The target is a bacterial YopX family protein.

Target sequence: MRKIIFRAKKTADKEWVLGGYVQAIQTDKETGFNKDTHFVMENNGLANEVDPETVCQYTGLTDKNGRKIFEGDICDFSVFDYNGSDTKYKGVVVYTGSRFMLWKSEKSEYYGSDGGFDLDWVVGQDDEFEIIGNIFYNPELIGD

Starting minibinder sequence: MSNSEELVELIEELNEDTNYDFTVQIESEDEENIFSQISKSFKDYKKVEKKGGKDEDDEEVAAEIVASLAAIYKKKKK

All structures and binding effects described here are computed predictions rather than measurements.

Upon Y20->F, the complex with the target is predicted to form as readily as before. Y20, in the binder's first strand, rests against target Q26 and D28, and phenylalanine keeps the D28 contact. The tyrosine hydroxyl appears to add little. The starting design remains the running best.

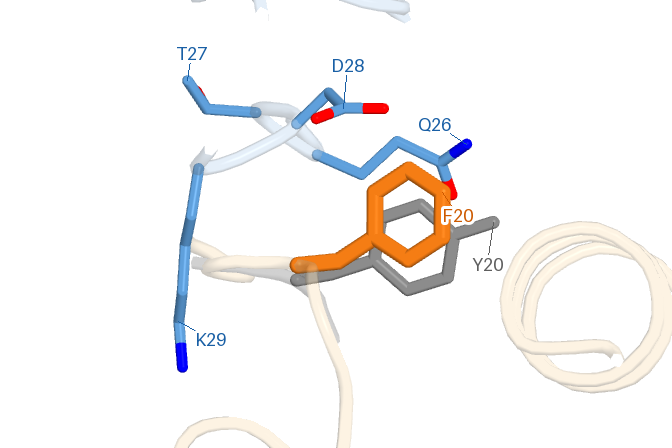
Y20->F beside target Q26, T27, D28 and K29, with the old side chain in gray, the new one in orange and target residues in blue. Here and below, any dashes link polar atoms that lie close in one sampled model; only those that persist from model to model count as bonds in the text.

Probably, Q37->H leaves the binder holding the target more tightly. In the binder's second helix, Q37 lies against target M41, whereas histidine reaches target N44 and G45. A flat ring may fit well against the backbone that a glycine leaves exposed. H37 is carried forward.

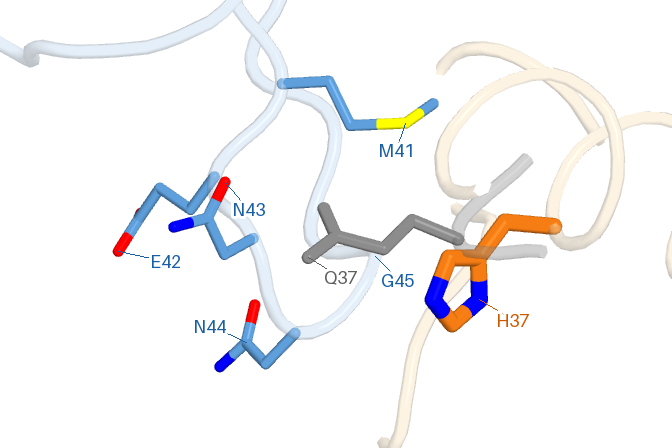
Q37->H with target residues M41 to G45.

Modelling N19->K, Y20->F, E27->Q and A62->G together suggests better binding. At binder loop position 19, a hydrogen bond to target D28 becomes a salt bridge, and the backbone pairing with target K29 stays, though contact with target E30 goes. F20 lies on target Q26 and D28 as tyrosine does. Q27, like the glutamate, sits on target F6 and pairs with the backbone of target Y21, while G62 only grazes target Q26. The new charge pair is a plausible contributor, but it is not tested alone. All four mutations enter the running best.

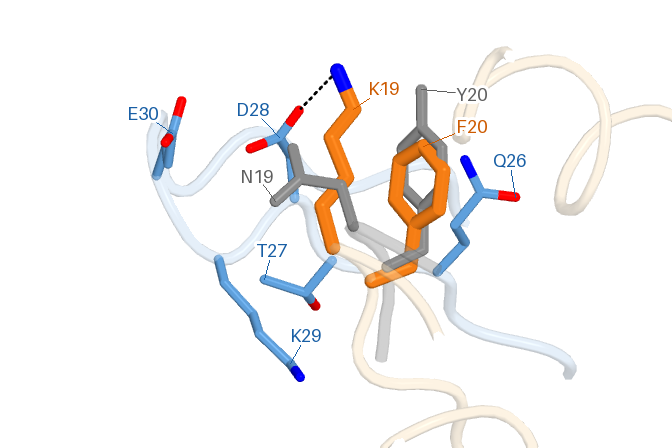
Y20->F and N19->K with target residues Q26 to E30.

The combination K19->P, Q25->K, H37->Y and E56->K leaves an equally good binder in the prediction. P19 gives up the salt bridge to target D28 but retains backbone pairing with target K29. K25, in the first strand, still pairs with target Q23 and adds contact with target I25. Y37 covers target N44 and G45 and hydrogen-bonds to the N44 backbone, and binder Q27 gains contact with target Y21. Loop position 56 has no lasting target contact either way. Gains and losses may cancel, and nothing is kept.

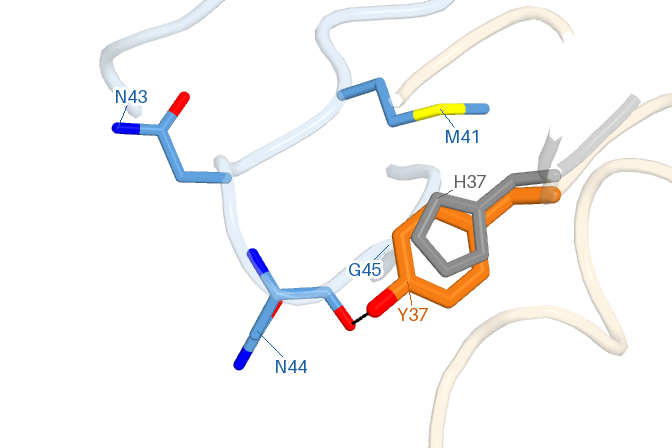
H37->Y with target M41, N43, N44 and G45.

With V66->I in place, the binder plausibly binds the target about the same. V66, in the third helix, only brushes target K35 and T37. The longer isoleucine settles against K35, but this extra contact brings no evident benefit, so valine stays.

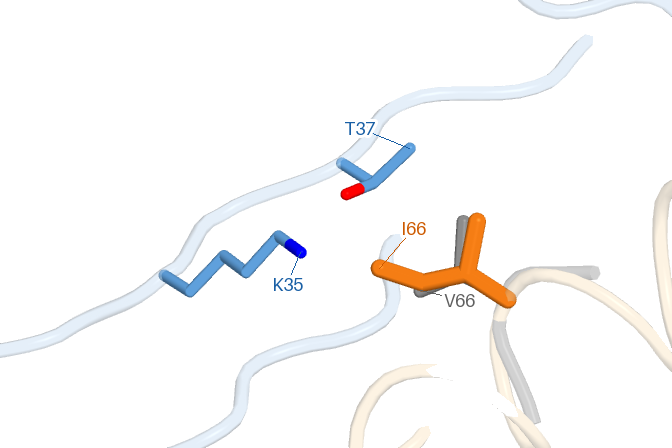
V66->I with target K35 and T37.

For the variant carrying F20->L and K77->V, predicted binding shows a loss relative to the running best. Leucine makes only glancing contact with target T27, D28 and K29, where the ring rests on Q26 and D28. Near the binder's C-terminus, V77 loses a salt bridge to target D13, though it also removes a positive charge close to target K10. Binder Q27 picks up contact with target Y21. Losing either the ring or the salt bridge could account for the result, and both mutations are dropped.

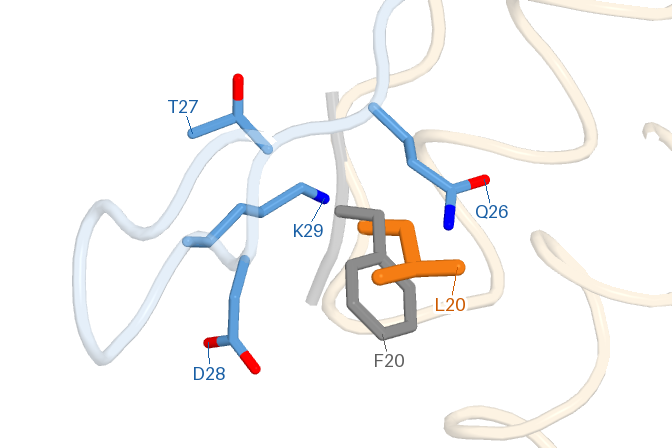
F20->L with target Q26, T27, D28 and K29.

Upon D21->S, F22->L, Q27->H and K74->V, the modelled complex forms less readily. In the first strand, S21 keeps the backbone pairing with target T27 but no longer lies against target K29, and it lacks the negative charge that could complement that lysine. L22 still contacts target Q26, H27 adds packing on target Y21, and binder V66 now meets target Q26. In the fourth helix, V74 loses a faint contact with target L46. No single cause can be picked out, and the running best is unchanged.

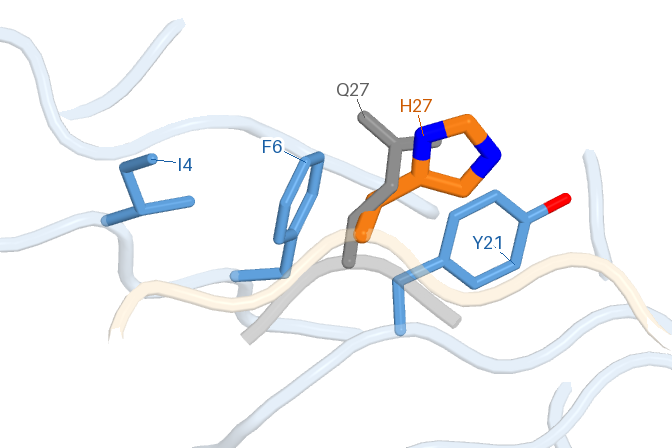
Q27->H with target I4, F6 and Y21.

Together, F20->Y, T23->V, Q27->F and E29->W probably leave the binder gripping the target less tightly. Y20 adds contact with target T27, V23 preserves backbone pairing with target I25, and F27 packs against target Y21 as well as F6. In the loop after the strand, W29 lies on target K3 and I4 and keeps the backbone pairing with I4, but loses the glutamate's additional hydrogen bond to that backbone. The extra aromatic packing does not pay off in this combination, which is set aside.

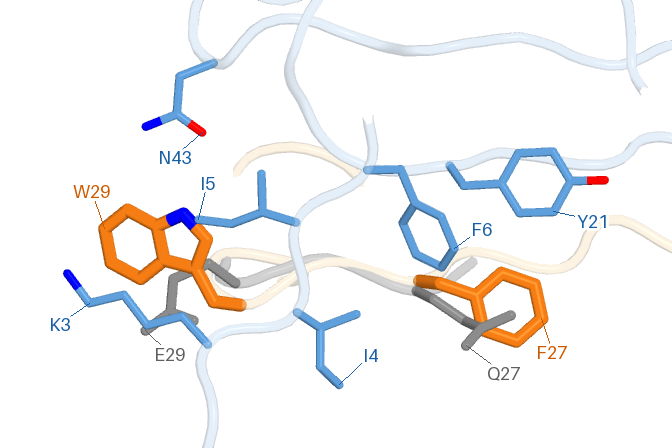
Q27->F and E29->W with target K3, I4, I5, F6, Y21 and N43.

Modelling Q25->K alone suggests unchanged binding. Both residues pair with target Q23 through the backbone, an interaction that does not require a particular side chain. The lysine also leans on target I25, to no clear effect. Q25 stays in the running best.

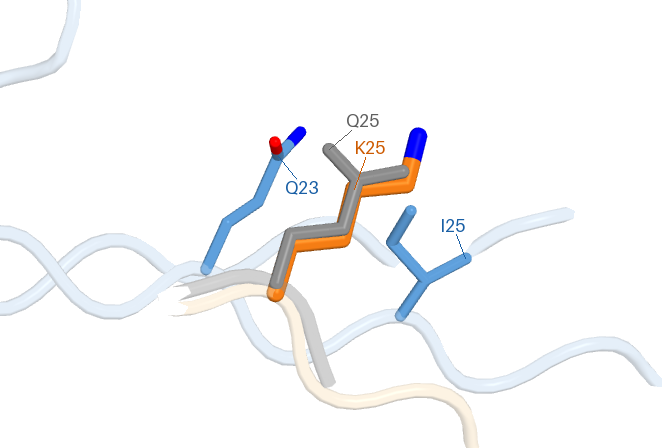
Q25->K with target Q23 and I25.

The set I34->M, H37->Y, L69->K and I72->Y is predicted to leave an equally good binder. In the second helix, M34 keeps target G20 and M41 but loses V22, while Y37 reaches target M41 as well as N44 and G45. K69, in the third helix, leaves target F39, and Y72, in the fourth, loses light contacts with target G45, L46 and A47.

The pose also shifts. Binder V66 and A67 now cover target F39, binder E59 gains a backbone hydrogen bond to target Q26, and binder N33 loses its bond to the backbone of target N43. The rearrangement may compensate for what is lost. These mutations are not kept.

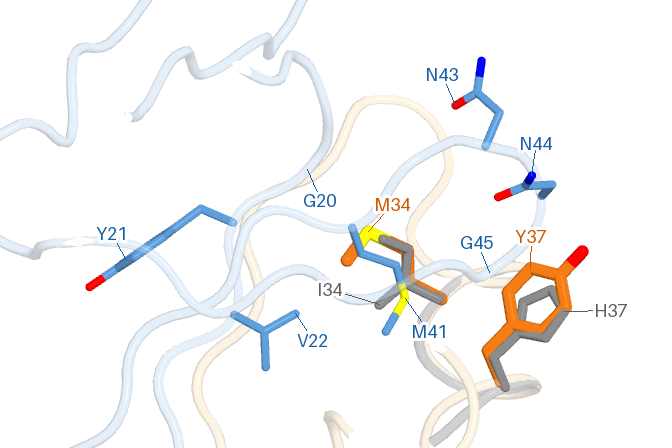
H37->Y and I34->M with target G20, Y21, V22, M41, N43, N44 and G45.

With E29->M in place, the binder plausibly binds the target worse. Methionine keeps the backbone pairing with target I4, but loses both the contact with target K3 and the side-chain hydrogen bond to the I4 backbone. An acidic residue may suit this spot beside the target's basic N-terminus, which would also fit the predicted loss in the variant containing W29. E29 is retained.

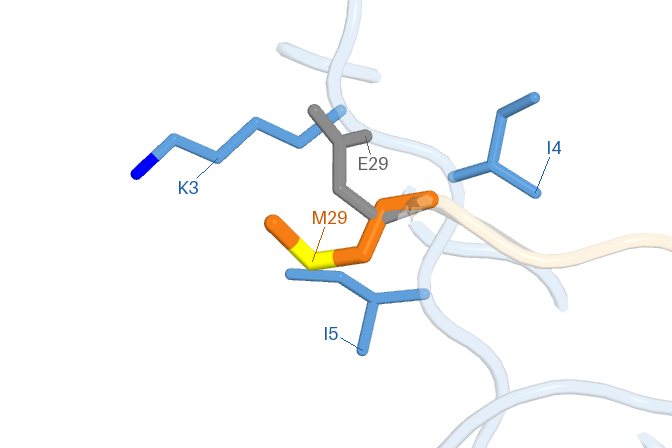
E29->M with target K3, I4 and I5.

For the V66->L variant, computed binding is on a par with the running best. Valine's slight contacts with target K35 and T37 disappear, and leucine finds no lasting partner. Since isoleucine adds contact and is also neutral, this position seems to contribute little in the current design. V66 stays.

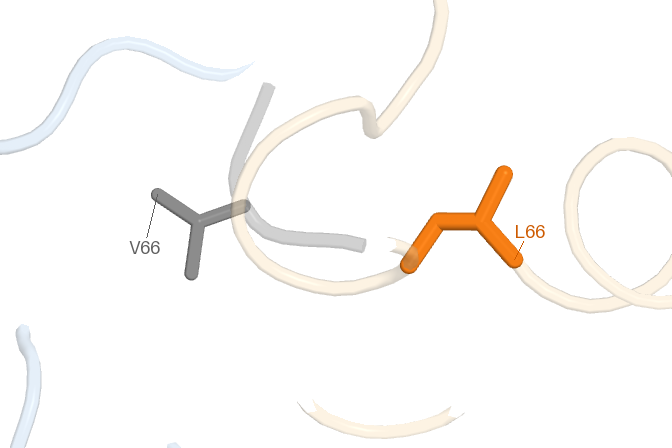
V66->L, with the old binder laid onto the new pose and no target residue close enough to be drawn.

Upon T23->E, I26->V, K46->L and I72->K, the complex is predicted to form more readily. In the first strand, E23 keeps the backbone pairing with target I25, and the smaller V26 still packs against target V22. Position 46, in the second helix, has no lasting target contact before or after, and K72 only skims target G45 and L46. Binder E29 even loses its additional hydrogen bond to the backbone of target I4, so that bond appears dispensable here. The contacts do not explain the gain. All four mutations are carried forward.

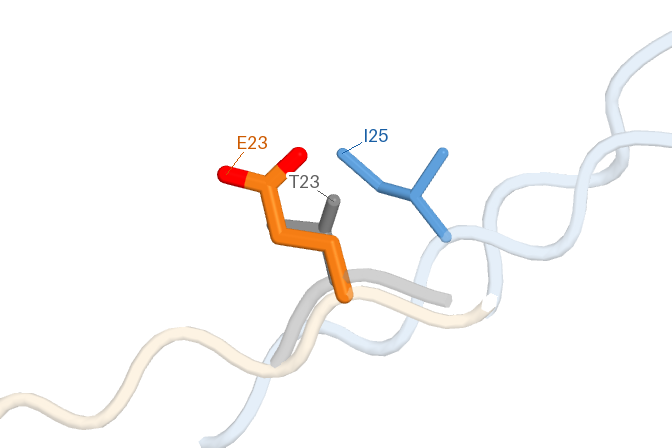
T23->E with target I25.

Probably, V8->A with Q25->K leaves the binder holding the target far more tightly. Position 8, in the first helix, has no lasting target contact with either residue, and K25 keeps the same backbone pairing with target Q23. The changes appear elsewhere: binder A63 gains a backbone hydrogen bond to target Q26, binder V66 packs against target A24, and binder V26 eases away from target V22.

A smaller residue at position 8 might let the helices settle differently against the target. However, V8->A is not tested alone, and the neutral result for Q25->K comes from an earlier background, so neither can take the credit. The pair joins the running best.

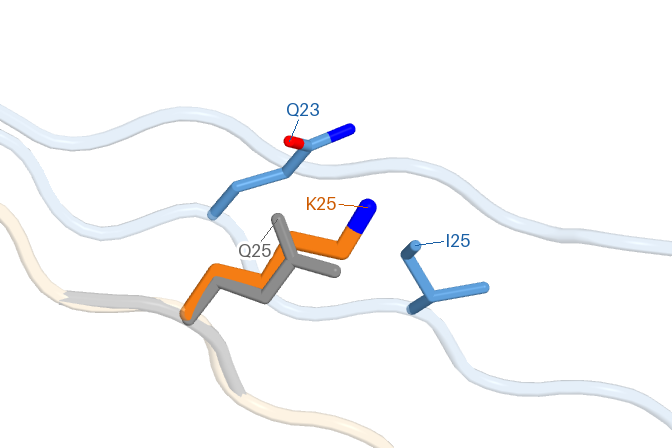
Q25->K with target Q23 and I25.

Modelling the reversion V26->I suggests poorer binding. Valine only grazes target Y21 and V22. Isoleucine restores packing on V22, and binder E29 regains its extra hydrogen bond to the backbone of target I4, so the contacts alone do not explain the loss. Perhaps the additional methyl group hinders the fit elsewhere. V26 is retained.

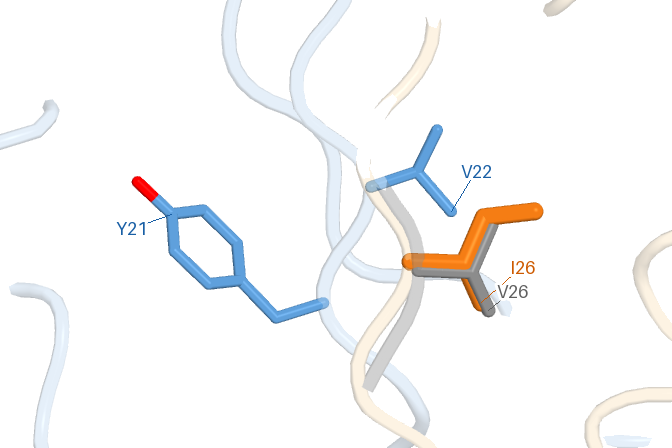
V26->I with target Y21 and V22.

The combination F22->L, K25->R, Q27->R and H37->D leaves a much weaker binder in the prediction. L22 loses contact with target Q26 and only brushes target A24 and I25. R25 keeps its backbone pairing and adds contact with target I25. R27 still lies on target F6, but brings a positive charge close to target R2. D37 gives up the ring's packing on target N44 and G45, and binder N33 loses its bond to the backbone of target N43. Charge repulsion and the loss of both rings are all plausible causes. The variant is discarded.

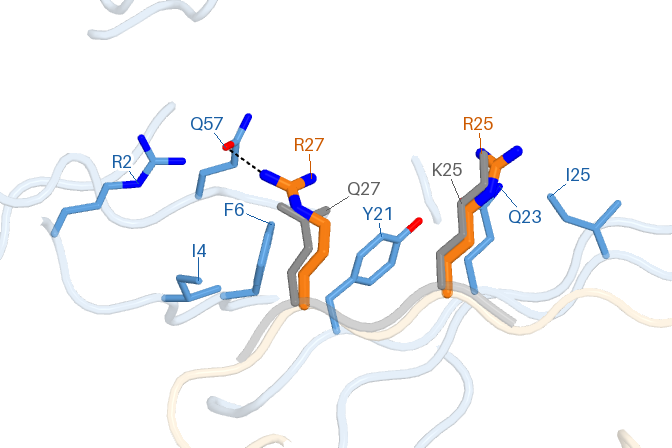
Q27->R and K25->R with target R2, I4, F6, Y21, Q23, I25 and Q57.

With K19->R and I34->A in place, the binder plausibly binds the target worse. R19 forms salt bridges with target E30 as well as D28, whereas A34 hardly reaches target M41, against which isoleucine packs. Binder H37 gains contact with M41, and binder E29 recovers its extra bond to the backbone of target I4. The lost hydrophobic bulk at position 34 may outweigh these additions, although the mutations are not separated. Neither is kept.

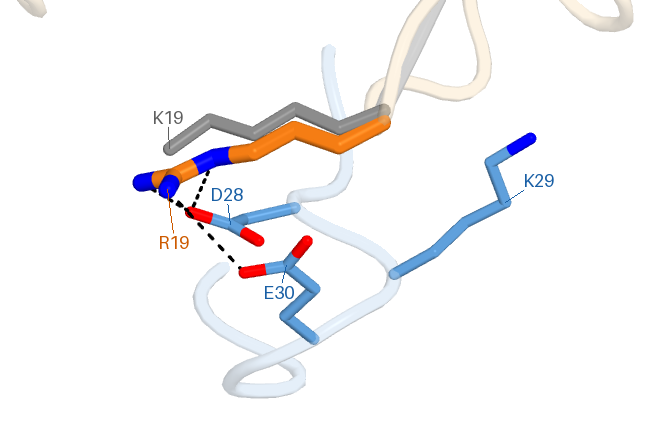
K19->R with target D28, K29 and E30.

For the F22->D variant, predicted binding shows a large loss relative to the running best. F22 packs against target Q26 from the middle of the binder's first strand. With aspartate, no reliable pose emerges, so its contacts cannot be described. A short, charged side chain probably cannot replace the ring's nonpolar packing, and it may also unsettle the strand. Leucine at this position likewise appears only in variants predicted to bind worse. F22 stays.

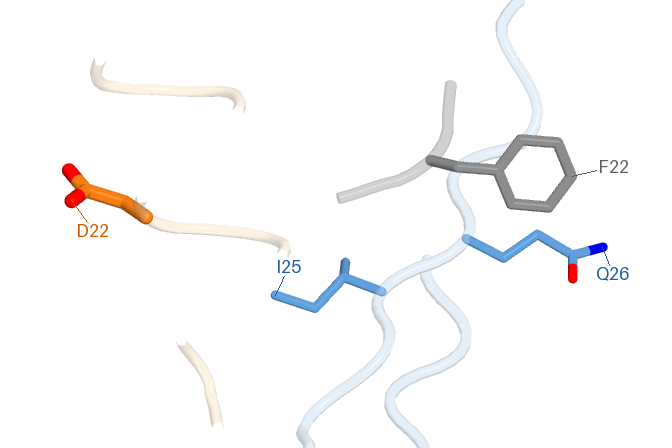
F22->D with target I25 and Q26, the variant being laid onto the earlier design's pose.

The overall best design carries V8->A, N19->K, Y20->F, T23->E, Q25->K, I26->V, E27->Q, Q37->H, K46->L, A62->G and I72->K. It is predicted to bind far better than the starting design, with a confidently modelled interface.

Final sequence: MSNSEELAELIEELNEDTKFDFEVKVQSEDEENIFSHISKSFKDYLKVEKKGGKDEDDEEVGAEIVASLAAKYKKKKK

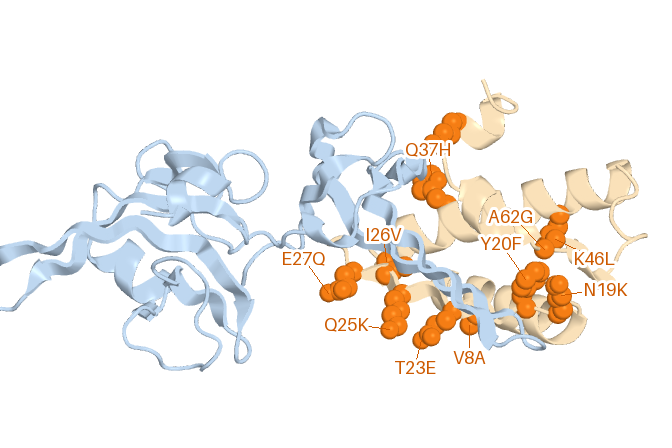
The whole final complex, with the target in pale blue, the binder in pale orange and side chains that differ from the start as orange spheres.

The predictions favor a binder that lays a strand alongside the target's own. Binder positions 19, 21, 23, 25 and 27 pair through their backbones with target K29, T27, I25, Q23 and Y21, and position 29 continues onto target I4. Along this stretch, the favored side chains are phenylalanine at 22 against target Q26, an aromatic ring at 20 over target Q26 and D28, valine rather than isoleucine at 26, and glutamate rather than methionine at 29. Lysine at 19, facing target D28, and glutamine at 27, on target F6, belong to the best design, though neither is tested alone.

The helices supply the rest of the modelled interface. Histidine is favored over glutamine at 37, against target N44 and G45, and a sizeable hydrophobic residue at 34 appears to suit target M41. Binder I38 meets target V22, binder V66 and L69 cover target F39, and binder A71 rests on target L46. Alanine at 8 together with lysine at 25 gives the largest predicted gain.

The clearest thing to avoid is aspartate at 22. On the weaker evidence of combined mutations, the predictions also disfavor leucine at 20 or 22, alanine at 34, aspartate at 37, and arginine at 27, near target R2. Added contact is not enough by itself: isoleucine at 66 or 26 touches more of the target without improving predicted binding.